# Substitutions at an antibody interface with Nse1

An arginine in a loop, flanked by a cysteine and a glutamate, marks this site on Nse1 (non-structural maintenance of chromosomes element 1) from Schizosaccharomyces pombe. The binder is an antibody Fv. All structures and binding effects described here are computed, not measured.

Target sequence: MEKERQDGLSDKHKFILQYIMCRTAGVDNEQVRELVQEQYGETATVEDVINELNNSLHNFDFKIKRVQDQLDGRLTLHFQNLSGDPVSQMATPYPPVQIELMRKIIEWIMKCDDYQYSLTTLQIQKLSRKEMGLAPSVIESHLHTFERDGWLRQREGIWTFTNHALAELDAYLHNEYESNLYECNACREIVIAGYVCDCGYCLHVYCCKHLAHVNCINCNTPWANATVIGRW

Starting design: VH: QVQLQQSGPRLVRPSQTLSLTCAISGDSVSSDSVAWSWIRQSPSRGLEWLGRTYYRSKWYYDYAVSVKSRITVNPDTSRNQFTLQLNSVTPEDTALYYCARDQGIAAAFLYYFDYWGQGTLVTVSS VL: QSALTQPASVSGSPGQSITISCTGTSSDVGGYNFVSWYQQHPDKAPKVLLYEVSNRPSGVSSRFSGSKSGNTASLTISGLQAEDQADYHCSSYTTSSTYVFGGGTKLTVL

Folding the sequences together gives this model.
Amino acid sequence: MEKERQDGLSDKHKFILQYIMCRTAGVDNEQVRELVQEQYGETATVEDVINELNNSLHNFDFKIKRVQDQLDGRLTLHFQNLSGDPVSQMATPYPPVQIELMRKIIEWIMKCDDYQYSLTTLQIQKLSRKEMGLAPSVIESHLHTFERDGWLRQREGIWTFTNHALAELDAYLHNEYESNLYECNACREIVIAGYVCDCGYCLHVYCCKHLAHVNCINCNTPWANATVIGRW
Amino acid sequence: QVQLQQSGPRLVRPSQTLSLTCAISGDSVSSDSVAWSWIRQSPSRGLEWLGRTYYRSKWYYDYAVSVKSRITVNPDTSRNQFTLQLNSVTPEDTALYYCARDQGIAAAFLYYFDYWGQGTLVTVSS
Amino acid sequence: QSALTQPASVSGSPGQSITISCTGTSSDVGGYNFVSWYQQHPDKAPKVLLYEVSNRPSGVSSRFSGSKSGNTASLTISGLQAEDQADYHCSSYTTSSTYVFGGGTKLTVL
């Protein structure tokens, strides 16, 4: 057992690990597959290499998680920290006020009305003034920092979690926001872009396209009539 | 590199509980990329999927309708293994039992069994 | 839960092509593209040949191919060889989050 882990941590494994770690926003699974095949031969699989890395990383409370984009299904690999309070860990380089703001943004996203799981810049500004006393220009600065560091993404002023943040926050969101969560019935991952049927059956946008018929398989109601989760 | 090693009794009396263990090497039972299944094979019914367990931030369980009232599949993270318990067995539960790694939960759409244990022939007889 | 229907046996001579059918319902083979095929030699565990109807895992010969039309999936073995003599099983994921298997097909190479 010990010999096998040592054999699995070759220079090639360390190269693959370093490649993934250096890309904090995530790395395309196909790029890693090409590297794995180049280093180990055409019969080698990303799954086997990642499993071997994760066996070693587990001892340090780290892992590599494969994440499917909820809209287009692209697979990316993310290096994540499993230890402690994920918000404090992801926000370690920030001053206390920014850590508090991140916790509030997570709360506001998870408790959004109408299944939106996203906030406009104006909504964040109003909520942060009301609950934290922060000026709008301070909020814009902090949002840029969170975007630069890969925790939040925005489109036309609508802010939500990145795939990296979802991977890092997974345990935290399950622990703190269980009653506000939707999970995909196909893959069991958190849904912030998808559909929920009146019967409660829930799918990511991509999973619905890939796996489902025109109608919900649980109650036969058309997916066109389902409640949309997220703004995408 | 993944290997599945099965163990458990080969003879079980009717109405008792069938209990089998599958030890995993080269992977973790708590891996969030796969699931862990039990499948049995008999001459009269061929291969029959029984159930699975998997971890996605918490433990999930799926069971075949035919055995749902009698089956339990349990992970054991400390020993890196998973078990099958089938209650109230009858001679119709006589079969060759396999554990298998199940790709059926990955969002990448795989839904097949890539590694199998060696098989355990269990006979249910008085 | 539905069982998938396969022919009990099929035979062919070396060099020929053979096809094994697997017929299900709209709740499995017809509803999804999650059909897989397994080869099983005597006294051995099954080994996956195809997944997602037609995809070959690394290390599986290109002589094995798969297709699906409606509720019926097919495994085709071209250039039949003596070592292809085995049992062949189809499987499908179902809309109830379960798996079903076919009854198996014994291939005899003459």
């Amino acid at each position: 057992m010990e010999k096998e882990r040592q054999d699995g941590l070759s220079d090639k494994h360390k190269f693959i690990l370093q490649y993934i770690m250096c890309r904090t926003a995530g790395v395309d699974n196909e790029q890693v597959r090409e590297l794995v095949q180049e280093q180990y031969g055409e019969t080698a699989t990303v799954e086997d290499v990642i499993n071997e890395l994760n066996n070693s990383l587990h001892n340090f409370d780290f892992k590599i998680k494969r994440v499917q984009d909820q809209l287009d299904g692209r697979l990316t690999l993310h290096f994540q920290n499993l230890s402690g309070d994920p918000v404090s860990q992801m926000a370690t380089p920030y001053p206390p006020v920014q850590i508090e703001l991140m916790r509030k943004i997570i709360e506001w996203i998870m408790k959004c009305d109408d299944y939106q799981y996203s906030l406009t810049t104006l909504q964040i500004q109003k909520l942060s003034r009301k609950e934290m006393g922060l000026a709008p220009s301070v909020i814009e600065s902090h949002l840029h920092t969170f975007e630069r560091d890969g925790w939040l993404r925005q489109r036309e002023g609508i802010w939500t979690f990145t795939n990296h943040a979802l991977a890092e926050l997974d345990a935290y969101l399950h622990n703190e926001y269980e009653s506000n969560l939707y999970e995909c019935n196909a893959c069991r991952e958190i849904v912030i872009a998808g559909y929920v049927c009146d019967c409660g059956y829930c799918l990511h946008v991509y999973c619905c396209k890939h796996l489902a018929h025109v109608n919900c398989i649980n109650c036969n109601t058309p997916w066109a009539n389902a409640t949309v989760i997220g703004r995408w | 590199q993944v290997q599945l090693q099965q163990s458990g009794p080969r003879l079980v009396r009717p109405s008792q509980t069938l209990s089998l263990t599958c030890a995993i090497s080269g992977d973790s039972v708590s891996s969030d990329s796969v699931a862990w299944s039990w499948i049995r094979q008999s001459p009269s019914r061929g291969l029959e999927w029984l159930g699975r367990t998997y971890y996605r931030s918490k433990w999930y369980y799926d069971y075949a309708v035919s055995v749902k009232s009698r089956i339990t599949v349990n992970p054991d993270t400390s020993r890196n293994q998973f078990t099958l318990q089938l209650n109230s067995v009858t001679p119709e539960d006589t079969a060759l039992y396999y554990c298998a790694r199940d790709q059926g939960i990955a969002a990448a759409f795989l839904y097949y069994f890539d590694y199998w244990g060696q098989g355990t022939l269990v006979t249910v007889s008085s | 839960q539905s069982a998938l229907t396969q022919p009990a046996s099929v035979s062919g001579s070396p060099g020929q092509s053979i096809t094994i059918s697997c017929t299900g319902t709209s709740s499995d083979v017809g509803g999804y593209n999650f059909v897989s095929w397994y080869q099983q030699h005597p006294d051995k565990a099954p080994k996956v040949l195809l997944y997602e109807v037609s995809n070959r895992p690394s290390g599986v010969s290109s002589r094995f191919s798969g297709s699906k039309s409606g509720n019926t999936a097919s495994l085709t073995i071209s250039g039949l060889q003596a070592e292809d003599q085995a049992d062949y099983h189809c499987s499908s994921y179902t809309t109830s989050s379960t798996y079903v298997f076919g009854g198996g097909t014994k291939l005899t190479v003459l």

The prefixes H: and L: denote the binder's heavy and light chains, numbered sequentially; target residues have no prefix. Initially, that arginine, R188, meets H:Y54, H:R56 and H:Y60 of CDR-H2. Each mutant derives from, and is compared with, the reference, meaning the best design so far.

## 1. H:G26Q, L:F34E, L:S58Y

L:F34 rests against H210 and L211, while H:G26 grazes N51 and L:S58 grazes T43. Predicted binding weakens relative to the reference. No reliable pose emerges; placing a charge beside a leucine may be costly, but the substitutions cannot be separated.

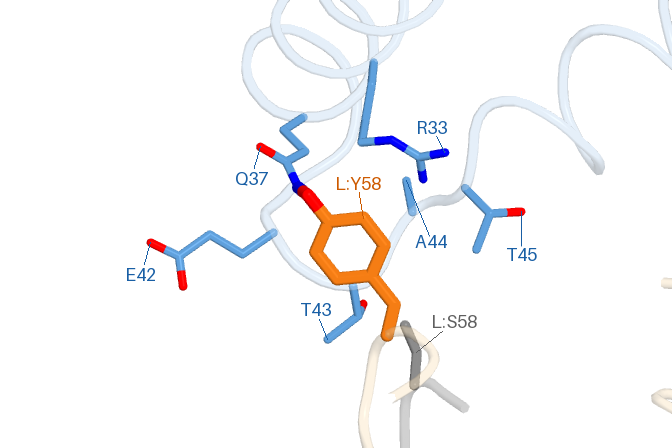
L:S58Y near E42, T43 and A44, with the old side chain gray, the new one orange and target residues blue. The close-ups each come from a single predicted structure, whose polar contacts are dashed; only those that persist from model to model count as bonds in the text.

## 2. H:S31D, H:Y61D, H:L110Y

None of the original residues holds a steady contact. The computed outcome is a wash. In a shifted pose, H:Y110 packs against and hydrogen-bonds to Y206 and H210, and H:D31 brushes N51. Lost packing, including H:F109 on Y206, may cancel these additions.

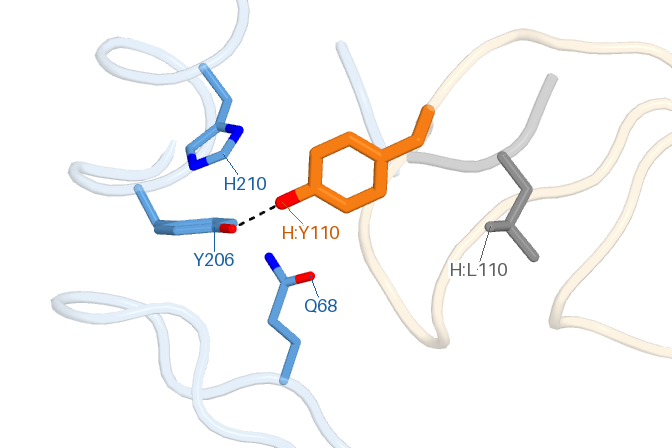
H:L110Y with Q68, Y206 and H210.

## 3. H:S31D, H:Y61D, L:S97D

These positions also lack persistent contacts. The mutant is predicted to preserve affinity. L:D97 only skims N185, Y201 and I217, and neither heavy-chain aspartate engages, which may explain the indifference despite a changed pose.

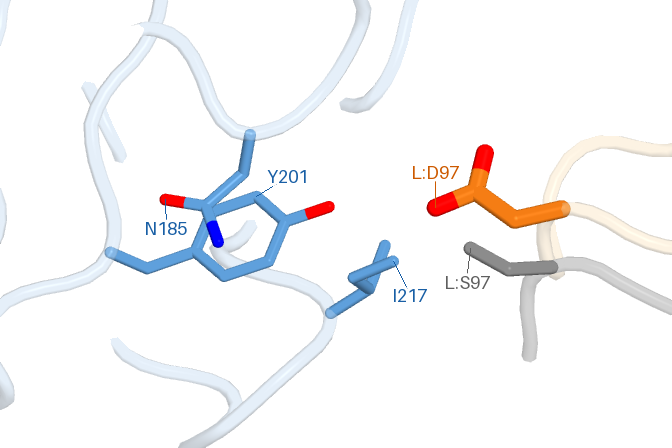
L:S97D with N185, Y201 and I217.

## 4. H:S31D, H:S57Y, H:Y61D

Of these, only H:S57 in CDR-H2 engages Nse1, hydrogen-bonding to D170 and lying against H174. The mutant shows improved modelled binding and becomes the reference. H:Y57 retains just the H174 packing, while hydrogen bonds appear from the H:A108 backbone to Q68 and from L:Y32 to H213. The aspartates brought no gain in earlier combinations, which suggests a role for tyrosine without isolating it.

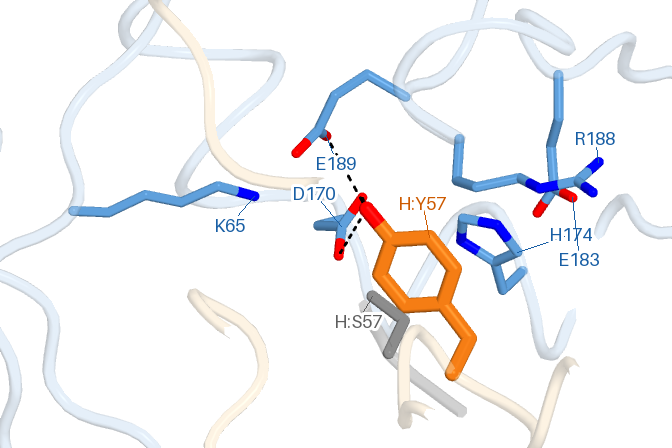
H:S57Y with D170, H174 and R188.

## 5. H:A108Y

H:A108, in CDR-H3, bonds to Q68 through its backbone. The mutant is predicted to underperform the reference slightly. Tyrosine reaches R66 and L75, but the pose moves and the Q68 and H213 bonds disappear, suggesting that the ring fits only at the expense of existing contacts.

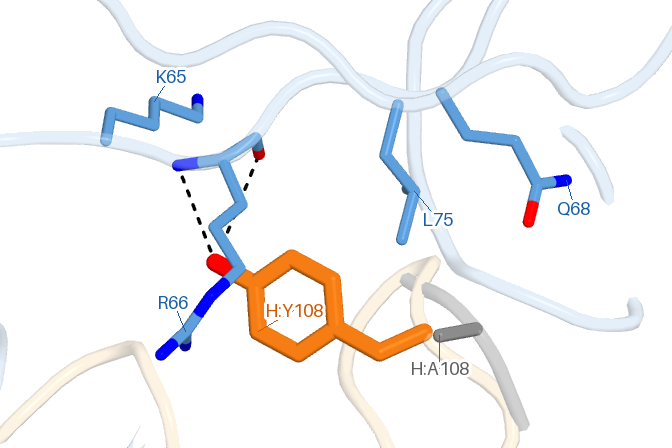
H:A108Y with R66, Q68 and L75.

## 6. L:F34Y, L:Y93W

L:F34 contacts H210 and L211; L:Y93 has no stable partner. This binder is expected to bind more weakly than the reference. L:Y34 keeps only H210, L:W93 remains unengaged, and the altered pose forfeits the Q68 and H213 bonds. The added hydroxyl may suit the leucine poorly, or tryptophan may disturb neighbouring loops.

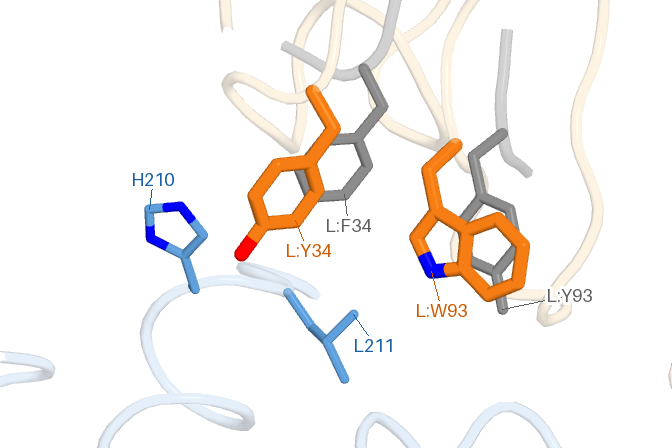
L:F34Y and L:Y93W with H210 and L211.

## 7. H:Y57R, H:A106D

H:Y57 lies against H174, and H:A106 has no lasting contact. Computed binding is weakened. Yet H:R57 forms salt bridges with D170, E183 and E189, and H:D106 with R66. The pose shifts, breaking the bonds from H:Y60 to E183 and H:A108 to Q68. These losses, the cost of desolvating charges, or arginine's proximity to K65 may outweigh the new pairs.

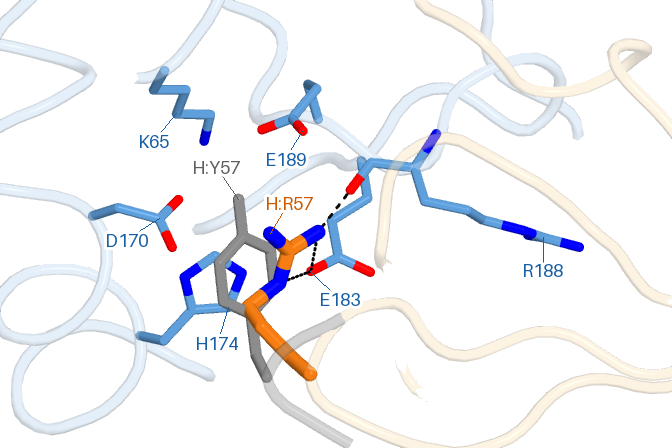
H:Y57R with K65, D170, E183 and E189.

## 8. H:D31Y, H:Y57S

H:D31 has no steady partner, whereas H:Y57 meets H174. The predicted outcome is a large loss. With no dependable pose, contacts cannot explain it.

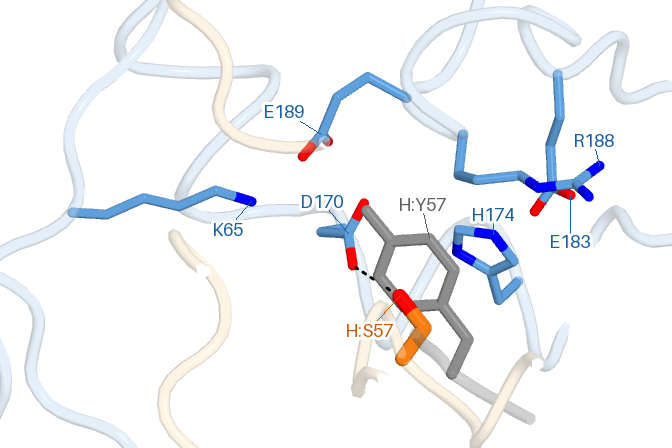
H:Y57S with D170, H174 and E183.

## 9. H:S28R, H:V34Y, H:Y57S

The two CDR-H1 residues are unengaged, and H:Y57 touches H174. The mutant is predicted to enhance affinity slightly and becomes the reference. H:R28 settles against H58, H:Y34 grazes E47, H:S57 recovers its D170 bond, and the H:G26 backbone bonds to N51. Longer CDR-H1 side chains plausibly extend the interface, and serine at H:57 appears tolerable in this setting.

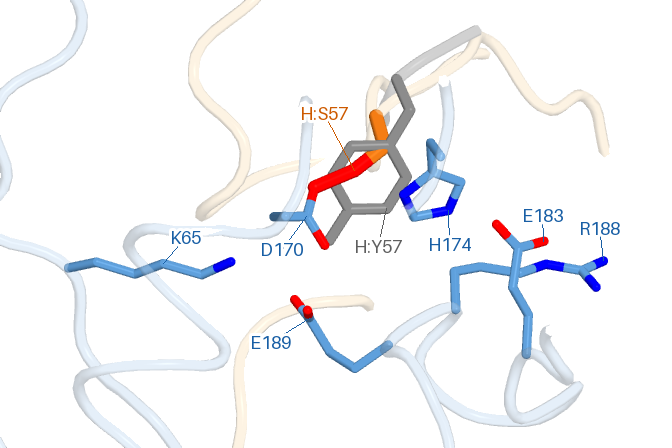
H:Y57S beside D170 and H174.

## 10. H:D32W, H:Q103A, H:I105T, H:F109S

H:D32 pairs with K63 and K65, and H:F109 nestles against Y206, C207 and L211. H:I105 brushes C187; H:Q103 has no regular contact. The mutant shows greatly reduced predicted binding. It cannot be placed reliably, possibly because it removes an electrostatic and a hydrophobic anchor together.

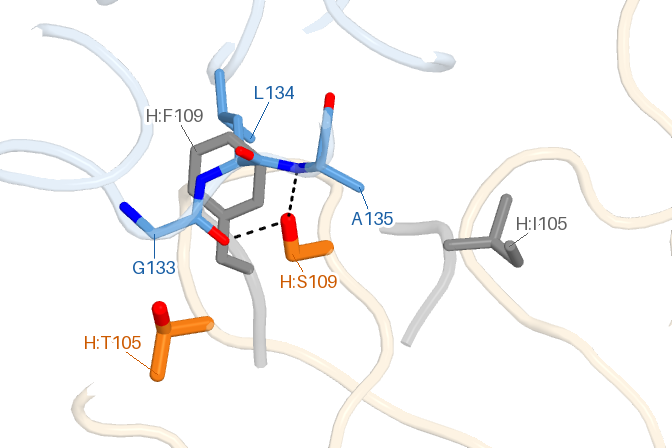
H:F109S and H:I105T near G133, L134 and A135, with the old binder laid onto the new pose.

## 11. L:F34Y, L:Y93W

In the present reference, L:F34 only skims L211 and L:Y93 remains free. The mutant underperforms in the prediction. L:Y34 grazes H210, L:W93 finds no partner, and H:F109 leaves Y206 as the binder moves. A loss in two backgrounds suggests that this pair unsettles the fit.

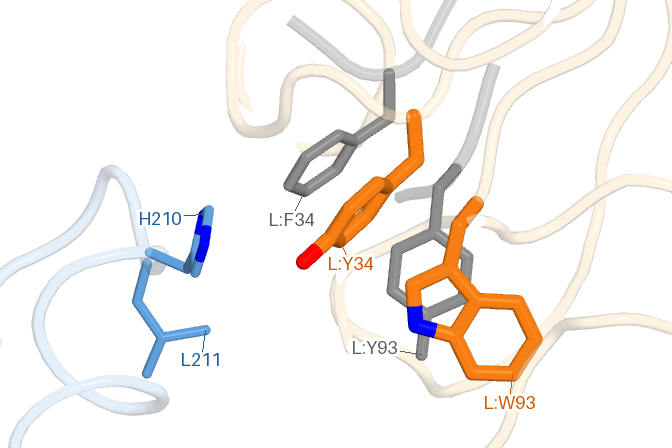
L:F34Y and L:Y93W beside H210 and L211.

## 12. H:S33E, H:S37N, H:S57R, L:S36N

Only H:S57 contacts the target steadily, at D170 and H174. This binder is expected to bind more strongly and becomes the reference. H:E33 forms salt bridges with K63 and R66. H:R57 pairs with D170, E183 and E189 and hydrogen-bonds to H174 and the R188 backbone. Neither asparagine engages. Matching two charged patches probably helps, although the same arginine contacts accompanied a loss in mutant 7.

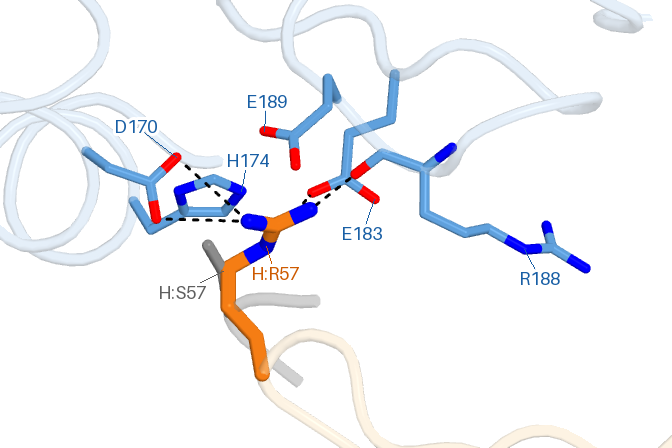
H:S57R with D170, H174, E183 and E189.

## 13. H:A107P, H:A108S

Both alanines lightly touch Q68. Predicted binding is unchanged. H:P107 lies against R66 and L75, and H:S108 hydrogen-bonds to R66, but losing the bond between H:Y115 and D48 may offset this.

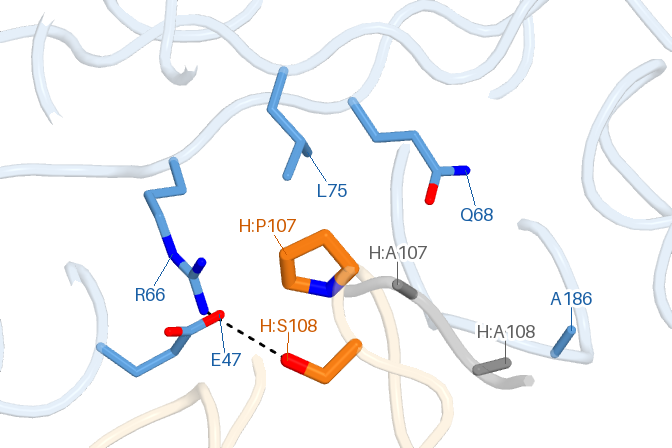
H:A107P and H:A108S with R66, Q68 and L75.

## 14. H:D31S, H:K58R, L:R56K

H:D31 brushes N51, and the two basic residues lack stable contacts. The computed result is neither gain nor loss. None of the replacements engages Nse1, consistent with mild changes at peripheral positions.

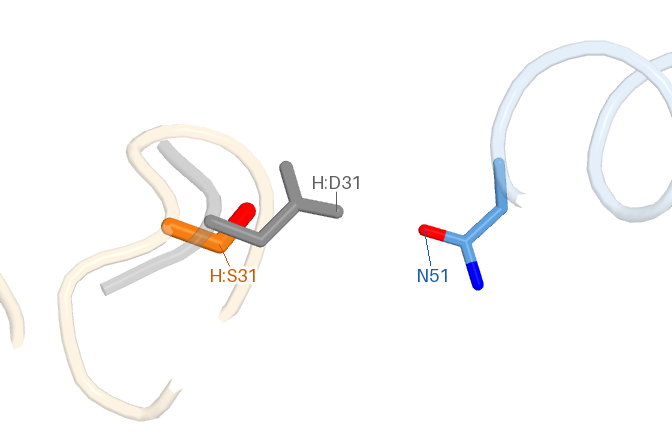
H:D31S with N51.

## 15. H:E33Q

H:E33 pairs with K63 and R66 and bonds to the R66 backbone. The substitution is predicted to lower affinity. Glutamine keeps a hydrogen bond to R66 but forms no salt bridge. Because the two side chains are similar in size, glutamate's advantage probably lies in its charge.

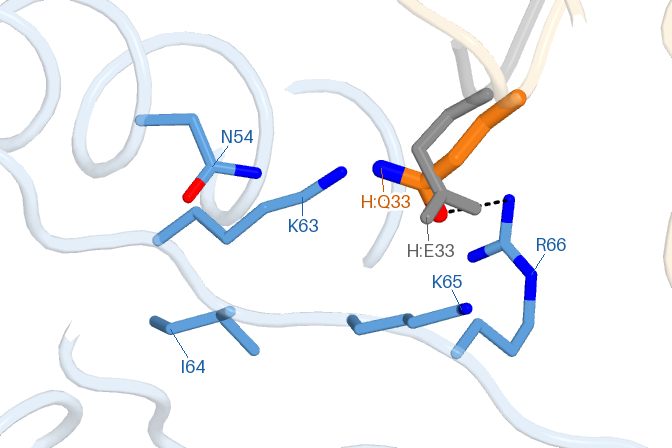
H:E33Q with K63 and R66.

## 16. H:E33Y, H:A107P

H:E33 bridges K63 and R66, while H:A107 grazes Q68. The mutant shows improved modelled binding and becomes the reference. In an adjusted pose, H:Y33 packs against E47 and R66, H:P107 against Q68 and L75, and H:Y60 regains its E183 bond. Broad packing apparently compensates for the salt bridges, as glutamine could not, although neither substitution is tested alone.

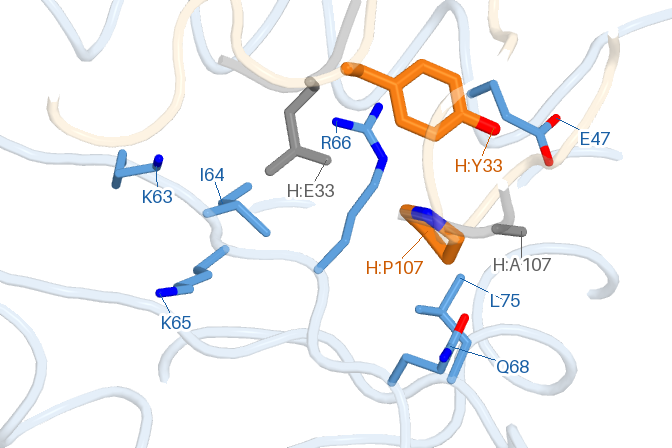
H:E33Y and H:A107P with E47, R66, Q68 and L75.

## 17. H:D27T, H:R57E

H:D27 hydrogen-bonds to N51, and H:R57 sits among D170, E183 and E189. The mutant is predicted to fall far below the reference. H:T27 merely skims D48. H:E57 pairs with K63 and K65 but approaches D170 and E189, while H:D32 loses K63 and H:R28 loses N55 and H58. Repulsion between carboxylates is a likely contributor, alongside the disturbed CDR-H1 contacts.

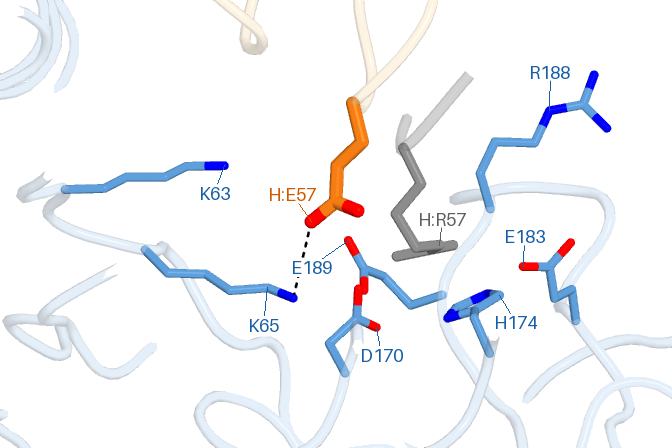
H:R57E with K63, K65, D170 and E189.

## What the predictions favor

The best design overall is mutant 16, with far better predicted binding than the start and a moderately confident modelled interface. It carries H:S28R, H:S31D, H:S33Y, H:V34Y, H:S37N, H:S57R, H:Y61D, H:A107P and L:S36N.

Final design: VH: QVQLQQSGPRLVRPSQTLSLTCAISGDRVSDDYYAWNWIRQSPSRGLEWLGRTYYRRKWYDDYAVSVKSRITVNPDTSRNQFTLQLNSVTPEDTALYYCARDQGIAPAFLYYFDYWGQGTLVTVSS VL: QSALTQPASVSGSPGQSITISCTGTSSDVGGYNFVNWYQQHPDKAPKVLLYEVSNRPSGVSSRFSGSKSGNTASLTISGLQAEDQADYHCSSYTTSSTYVFGGGTKLTVL

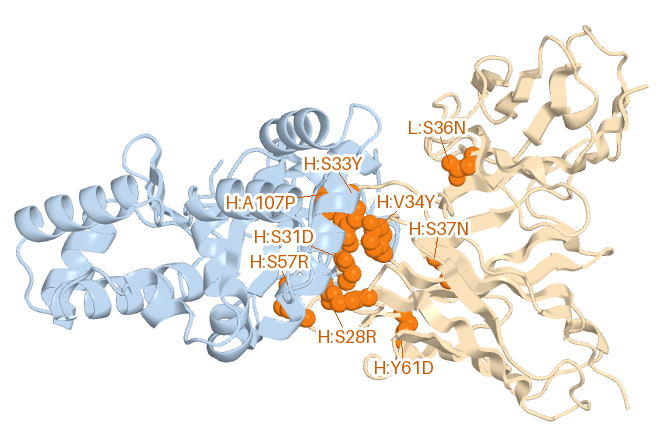
The final complex, with Nse1 pale blue, the binder pale orange and side chains that differ from the start as orange spheres.

In CDR-H2, the predictions favor retaining H:Y54, H:R56 and H:Y60 around R188, with arginine at H:57 facing D170, E183 and E189, although its value depends on accompanying substitutions. In CDR-H1, they favor an acid at H:32 for K63, and H:D27, H:R28 and H:Y34 along the helix bearing N51, N55 and H58. Beside R66, H:33 is served by glutamate or, better, by tyrosine combined with proline at H:107. The aromatic rings of H:F109, H:Y111, L:Y32 and L:F34 cover the patch around L211.

The predictions disfavor glutamine in place of glutamate at H:33 and, slightly, tyrosine at H:108. On the evidence of combined substitutions only, they also argue against an acid at H:57 or L:34, pairing L:F34Y with L:Y93W, and removing H:D32 and H:F109 together. New contacts often displace old ones here, so each is best judged by what the rest of the interface retains.